Designing a minibinder against a Deinococcus DUF222 domain-containing protein

The binder covered a mostly helical surface of the target, a DUF222 domain-containing protein from Deinococcus, along with neighbouring loops and a little strand. Exposed nonpolar side chains lay there among charged ones, many of them basic.

Target sequence, possibly one domain of the protein: MADTEPHQLDALRDEAQTTLTPDVRAYLDRMADEHATLLSGSSWAAGAEDTLRTAIGMERKAQMEMRIGLGADADVLPLRKTKALADMTLAELRVEARENRVMTLRVLDLLLDAGTRRPVRAWTLGEEVPPEVYILSLRNRLQRLGDSVSAQQRDA

Starting binder, 64 residues: NEKYKDDIEEIADFVAEFFSKDNEDAQEFRDEAKEILDGDVDDYKETLKEVYDKLRELMEKASQ

The binder faced the target with its first and third helices. Each design was made from, and compared with, the best one so far, called the parent. All structures and effects on binding were computed, not measured.

Design 1. Carrying phenylalanine in place of Tyr52, the binder was predicted to bind worse than the parent. The tyrosine, in helix 3, had rested against the target's Arg67, and the variant could not be placed reliably. Only a hydroxyl was removed, so that group may have suited the polar surroundings, although no hydrogen bond from it was seen.

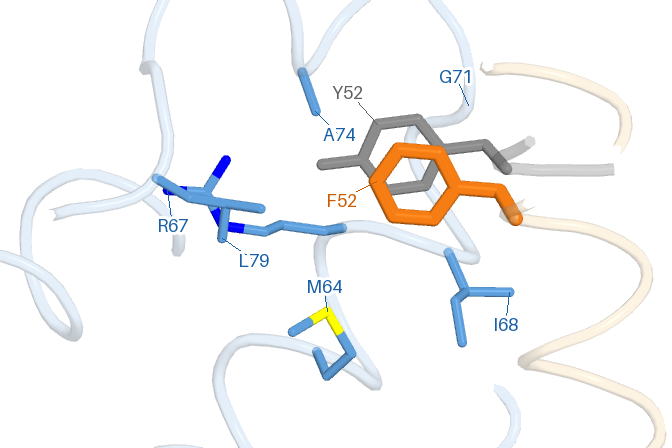
Phenylalanine (orange) in place of Tyr52 (gray), with target residues in blue, including Met64, Arg67 and Ile68. Here and below, any dashes link polar atoms that lie close in one sampled model; the text goes by what most predictions agree on, which may be fewer bonds.

Design 2. Put simply, isoleucine in place of Met59 left the predicted grip about as before. This helix 3 residue still touched the target's Trp123 but lost its backbone hydrogen bond to it. Elsewhere, the binder's Arg56 gained a hydrogen bond to the target's Ile68 backbone, while Lys49 left the target's Ala72. Either nonpolar side chain seemed acceptable, and methionine stayed.

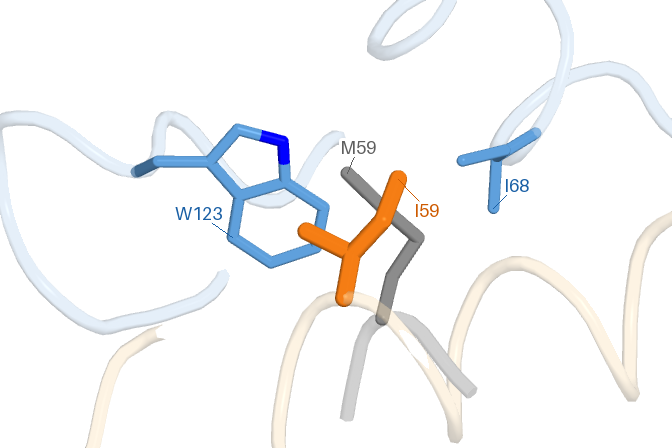
Isoleucine in place of Met59, beside the target's Ile68 and Trp123.

Design 3. Binding was modelled for aspartate in place of Glu9, which made no clear difference. The shorter acid, in helix 1, gave up a salt bridge with the target's Lys81, suggesting that this pairing contributed little. Glutamate was retained.

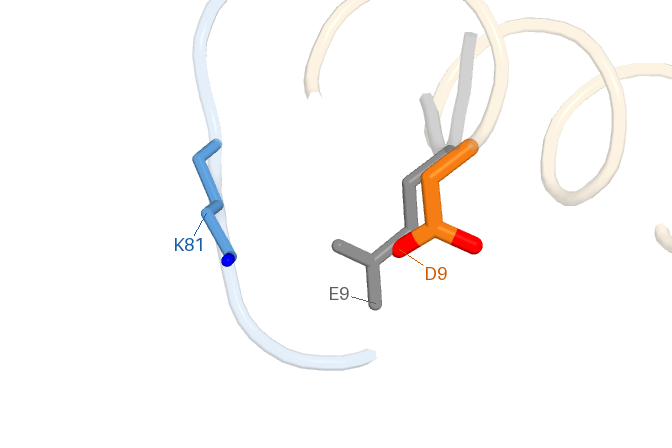
Aspartate in place of Glu9, with the target's Lys81.

Design 4. With leucine in place of Glu17 and tyrosine in place of Phe18, the binder was expected to bind less well. In helix 1, Glu17 had only grazed the target's Arg60, Ala84 and Leu85, and Phe18 had made no lasting contact. The variant's position was uncertain, and neither change could be blamed individually.

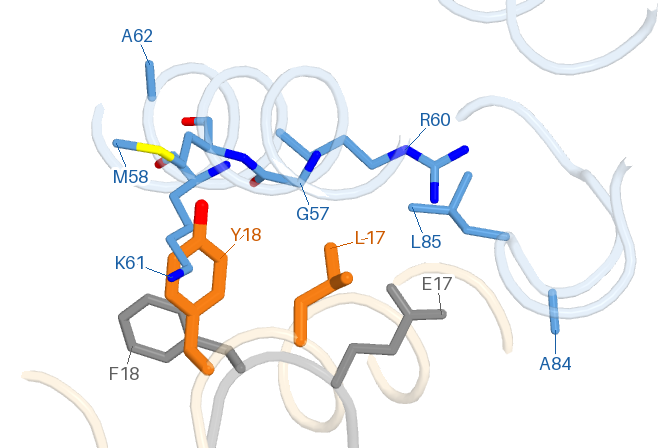
Leucine in place of Glu17 and tyrosine in place of Phe18, overlaid on the parent's pose near the target's Arg60, Lys61 and Leu85.

Design 5. Lysine in place of Glu10 made the binder stick less tightly in the prediction. The helix 1 glutamate had lain against the target's Leu79 and Lys81. No dependable arrangement emerged for the variant, but a positive charge would plausibly be repelled by a loop bearing both Arg80 and Lys81.

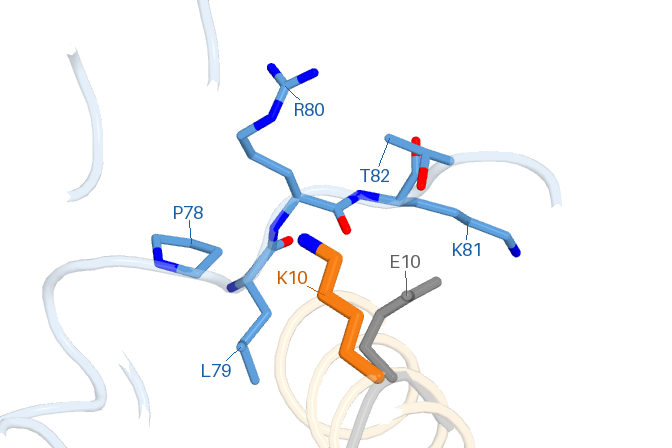
Lysine in place of Glu10, overlaid on the parent's pose beside the target's Leu79, Arg80 and Lys81.

Design 6. Glutamate in place of Asp7 and asparagine in place of Tyr52 were evaluated together and hurt predicted binding. Asp7, in helix 1, had touched the target's Leu79 and hydrogen-bonded to its backbone, while Tyr52 had met the target's Arg67. Lengthening the acid or removing the ring could each have been costly, but the variant's placement was too doubtful to tell.

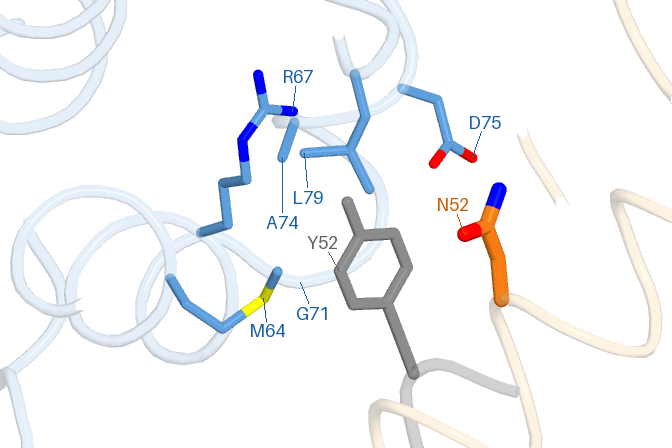
Asparagine in place of Tyr52, near the target's Met64, Arg67 and Ala74.

Design 7. Carrying alanine in place of Arg56, the binder was predicted to bind better than the parent. Alanine kept this helix 3 position in contact with the target's Ile68. The binder's Glu60, one turn along, gained a salt bridge with the target's Arg121, although Lys49 lost touch with the target's Ala72. Removing a long, positive side chain may have freed Glu60 and suited the nonpolar Ile68. This design became the parent.

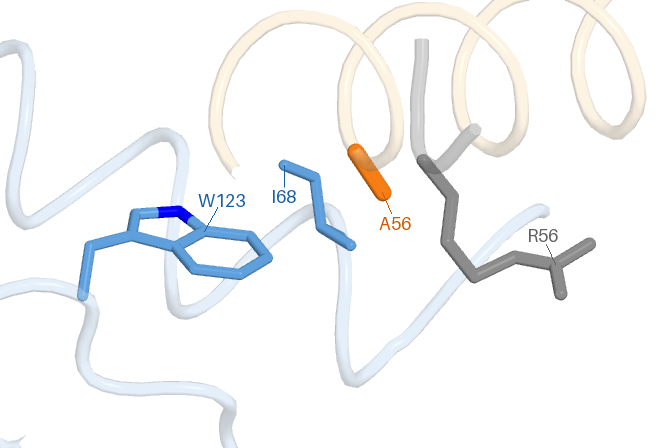
Alanine in place of Arg56, beside the target's Ile68 and Trp123.

Design 8. Arginine in place of Lys3, with asparagine in place of Phe18, tightened the modelled binding. In helix 1, Lys3 had merely brushed the target's Asp75, whereas arginine, with its broad, hydrogen-donating tip, bonded to that residue's backbone and leaned on Pro78. Position 18 went from skimming the target's Gly57 to resting against Lys61, and the binder's Tyr52 gained contact with the target's Ala74. The credit could not be divided, and both changes were carried forward.

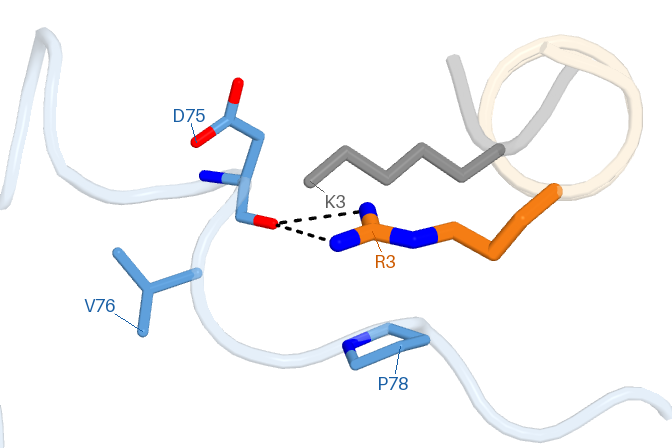
Arginine in place of Lys3, with the target's Asp75, Val76 and Pro78.

Design 9. Binding was computed for proline in place of Glu24 and glutamate in place of Asp42, which together neither helped nor hurt. These positions, in helix 2 and a loop respectively, had no persistent contact with the target before or after. Neither change was kept.

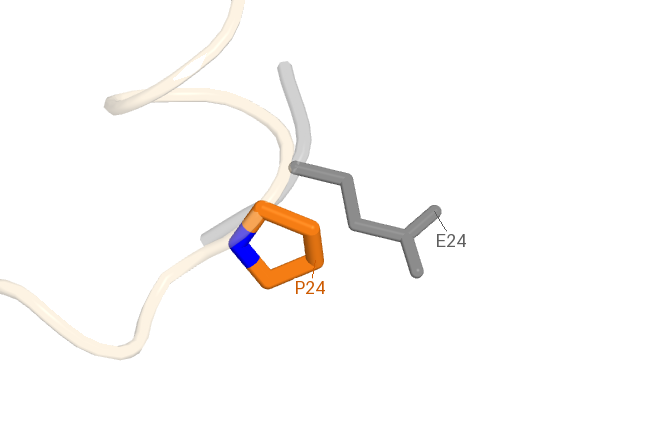
Proline in place of Glu24, with no target residue close enough to draw.

Design 10. With arginine in place of Met59, the binder was expected to bind worse than the parent. Methionine had lain against the target's Ile68 and Trp123. Arginine kept Trp123 and hydrogen-bonded to the backbone of Arg121, but it left Ile68 and brought two positive charges together. The binder's Glu10 also lost contact with the target's Arg80. Since isoleucine had been tolerated, the site probably preferred a nonpolar side chain.

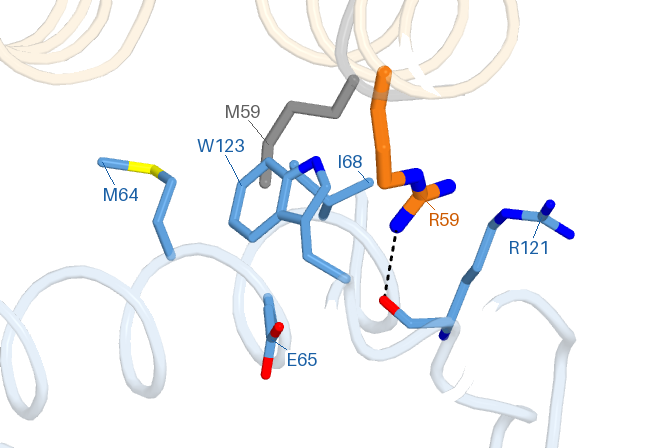
Arginine in place of Met59, near the target's Ile68, Arg121 and Trp123.

Design 11. Put simply, tryptophan in place of Phe14 made the binder stick more tightly in the model. The larger ring, in helix 1, stayed against the target's Lys61 and Met64 but no longer touched Trp123. In helix 3, Lys45 and Lys49 gained contact with the target's Ala72, and Leu48 with Asp75. The binder's Tyr4 and Glu10 lost the target's Asp75 and Arg80, respectively. The extra bulk may have reseated the binder favorably, and this design became the parent.

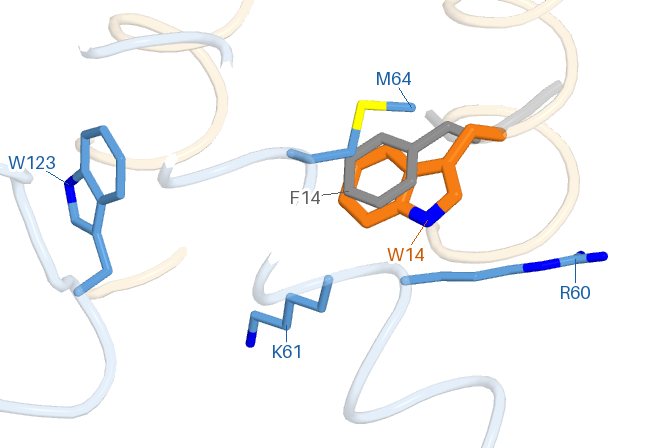
Tryptophan in place of Phe14, with the target's Lys61, Met64 and Trp123.

Design 12. Glutamine in place of Glu2 and leucine in place of Lys49 were evaluated as a pair and badly hurt predicted binding. Glu2, in helix 1, had made no regular contact, while Lys49, in helix 3, had touched the target's Ala72. The variant had no trustworthy docked position, and this design alone could not separate the changes.

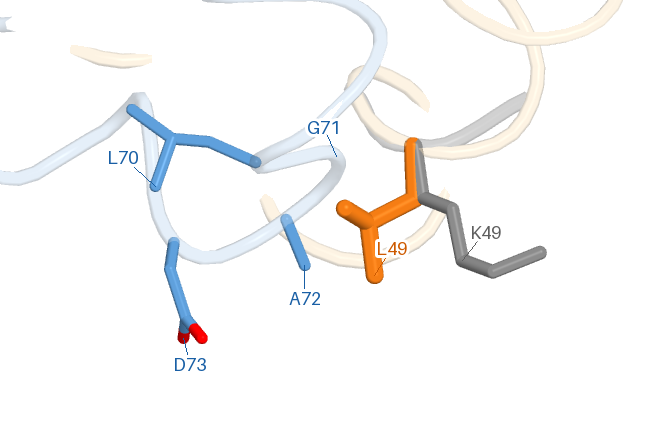
Leucine in place of Lys49, overlaid on the parent's pose near the target's Ala72 and Asp73.

Design 13. Carrying only glutamine in place of Glu2, the binder was predicted to bind far worse than the parent. Neither residue held any contact with the target, yet the binder's Lys45, Ala56 and Met59 lost the target's Ala72, Ile68 and Glu65, respectively. The contacts did not explain how removing this charge had such distant effects.

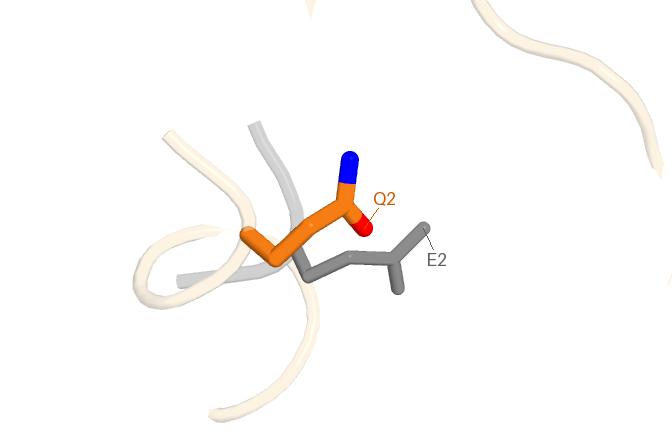
Glutamine in place of Glu2, with no target residue within drawing range.

Design 14. Methionine in place of Glu17, with tryptophan in place of Tyr52, greatly loosened the predicted grip. In this parent, Glu17 formed a salt bridge with the target's Arg60 and a hydrogen bond to the Leu85 backbone, while Tyr52 touched the target's Arg67, Ile68 and Ala74. The variant could not be positioned with confidence. Methionine could not supply the salt bridge and tryptophan may have crowded its site, but their shares were unknown.

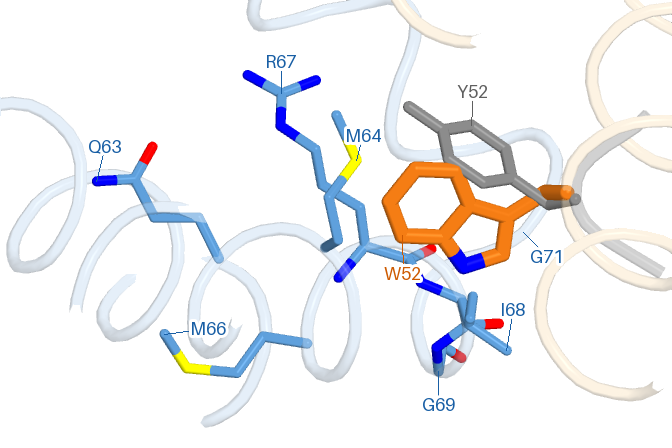
Tryptophan in place of Tyr52, overlaid on the parent's pose near the target's Met64, Arg67 and Ile68.

Design 15. Binding was modelled for leucine in place of Lys49 alone, which hurt it severely. Lysine had touched the target's Ala72, and no reliable complex was found with leucine. Lysine's reach, or its charge near the target's Asp73, may have mattered. Either change in design 12 was thus enough for a large predicted loss.

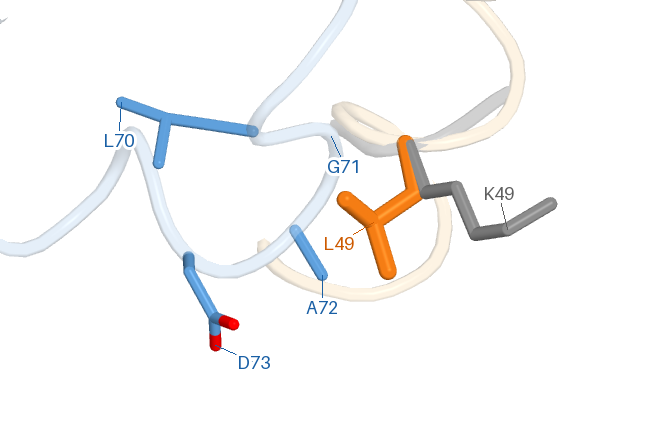
Leucine in place of Lys49, laid onto the parent's pose beside the target's Gly71, Ala72 and Asp73.

Design 16. With tyrosine in place of both Ile11 and Ser63, the binder was expected to bind much worse. Ile11, in helix 1, had met the target's Leu79, and Ser63, ending helix 3, had met Trp123. The variant's binding mode was unresolved, though either bulky ring might have overfilled its space.

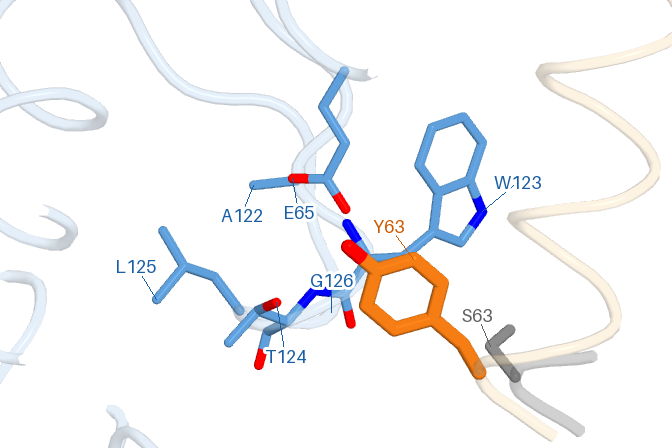
Tyrosine in place of Ser63, overlaid on the parent's pose near the target's Glu65 and Trp123.

Design 17. Leucine in place of Arg3, with tyrosine in place of Glu9, made the binder stick far less tightly in the prediction. Arg3 had engaged the target's Asp75 backbone and Pro78, whereas Glu9 had no stable partner in this parent. Losing arginine's hydrogen bond was a plausible cause, but the variant's placement was unreliable and the changes were not tested separately.

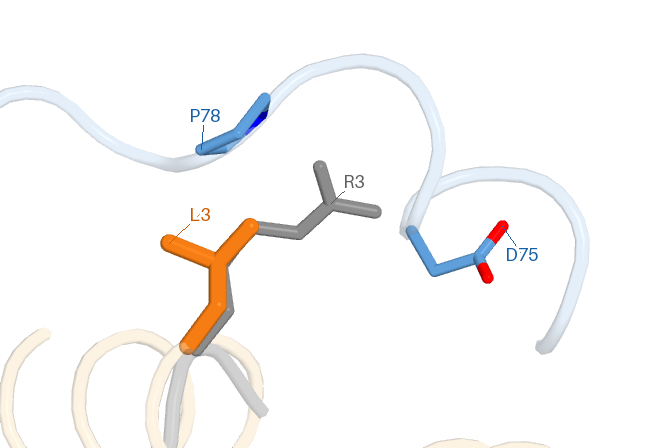
Leucine in place of Arg3, overlaid on the parent's pose beside the target's Asp75 and Pro78.

The best overall was design 11, which carried Arg3, Trp14, Asn18 and Ala56. It was predicted to bind far better than the starting binder, with a confidently modelled interface.

Final sequence: NERYKDDIEEIADWVAENFSKDNEDAQEFRDEAKEILDGDVDDYKETLKEVYDKLAELMEKASQ

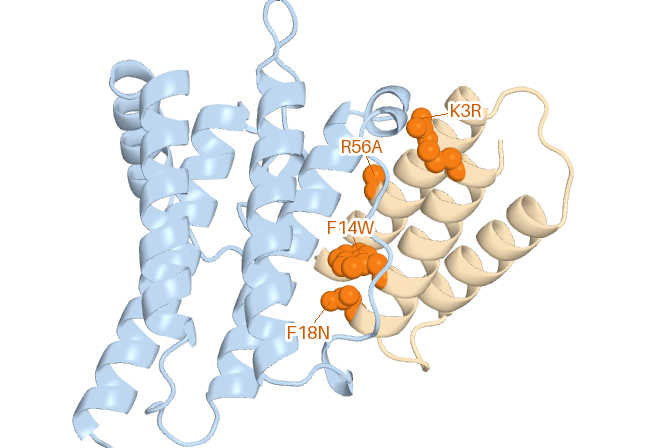
The whole final complex, with the target pale blue, the binder pale orange and side chains that differ from the start as orange spheres.

The predictions favored nonpolar contact with the target's Met64, Ile68, Leu79 and Trp123, edged by polar partners. In the binder's first helix, that meant tryptophan at 14 against Lys61 and Met64, and an acid at 10 beside Lys81. The best design also used Ile11 against Leu79, Arg3 and Asp7 to bond to the target's backbone, and Glu17 to pair with Arg60, although changes at these four positions were never isolated.

In the third helix, the predictions favored lysine at 49 by the target's Ala72, tyrosine at 52 against Arg67, a small residue at 56 over Ile68, and a nonpolar one at 59 against Trp123. The binder's Lys45 and Glu60 added salt bridges to the target's Asp73 and Arg121. The changes to avoid, by these predictions, were positive charge at 10 or 59, phenylalanine at 52, leucine at 49, and glutamine at 2, where glutamate was preferred despite making no direct contact.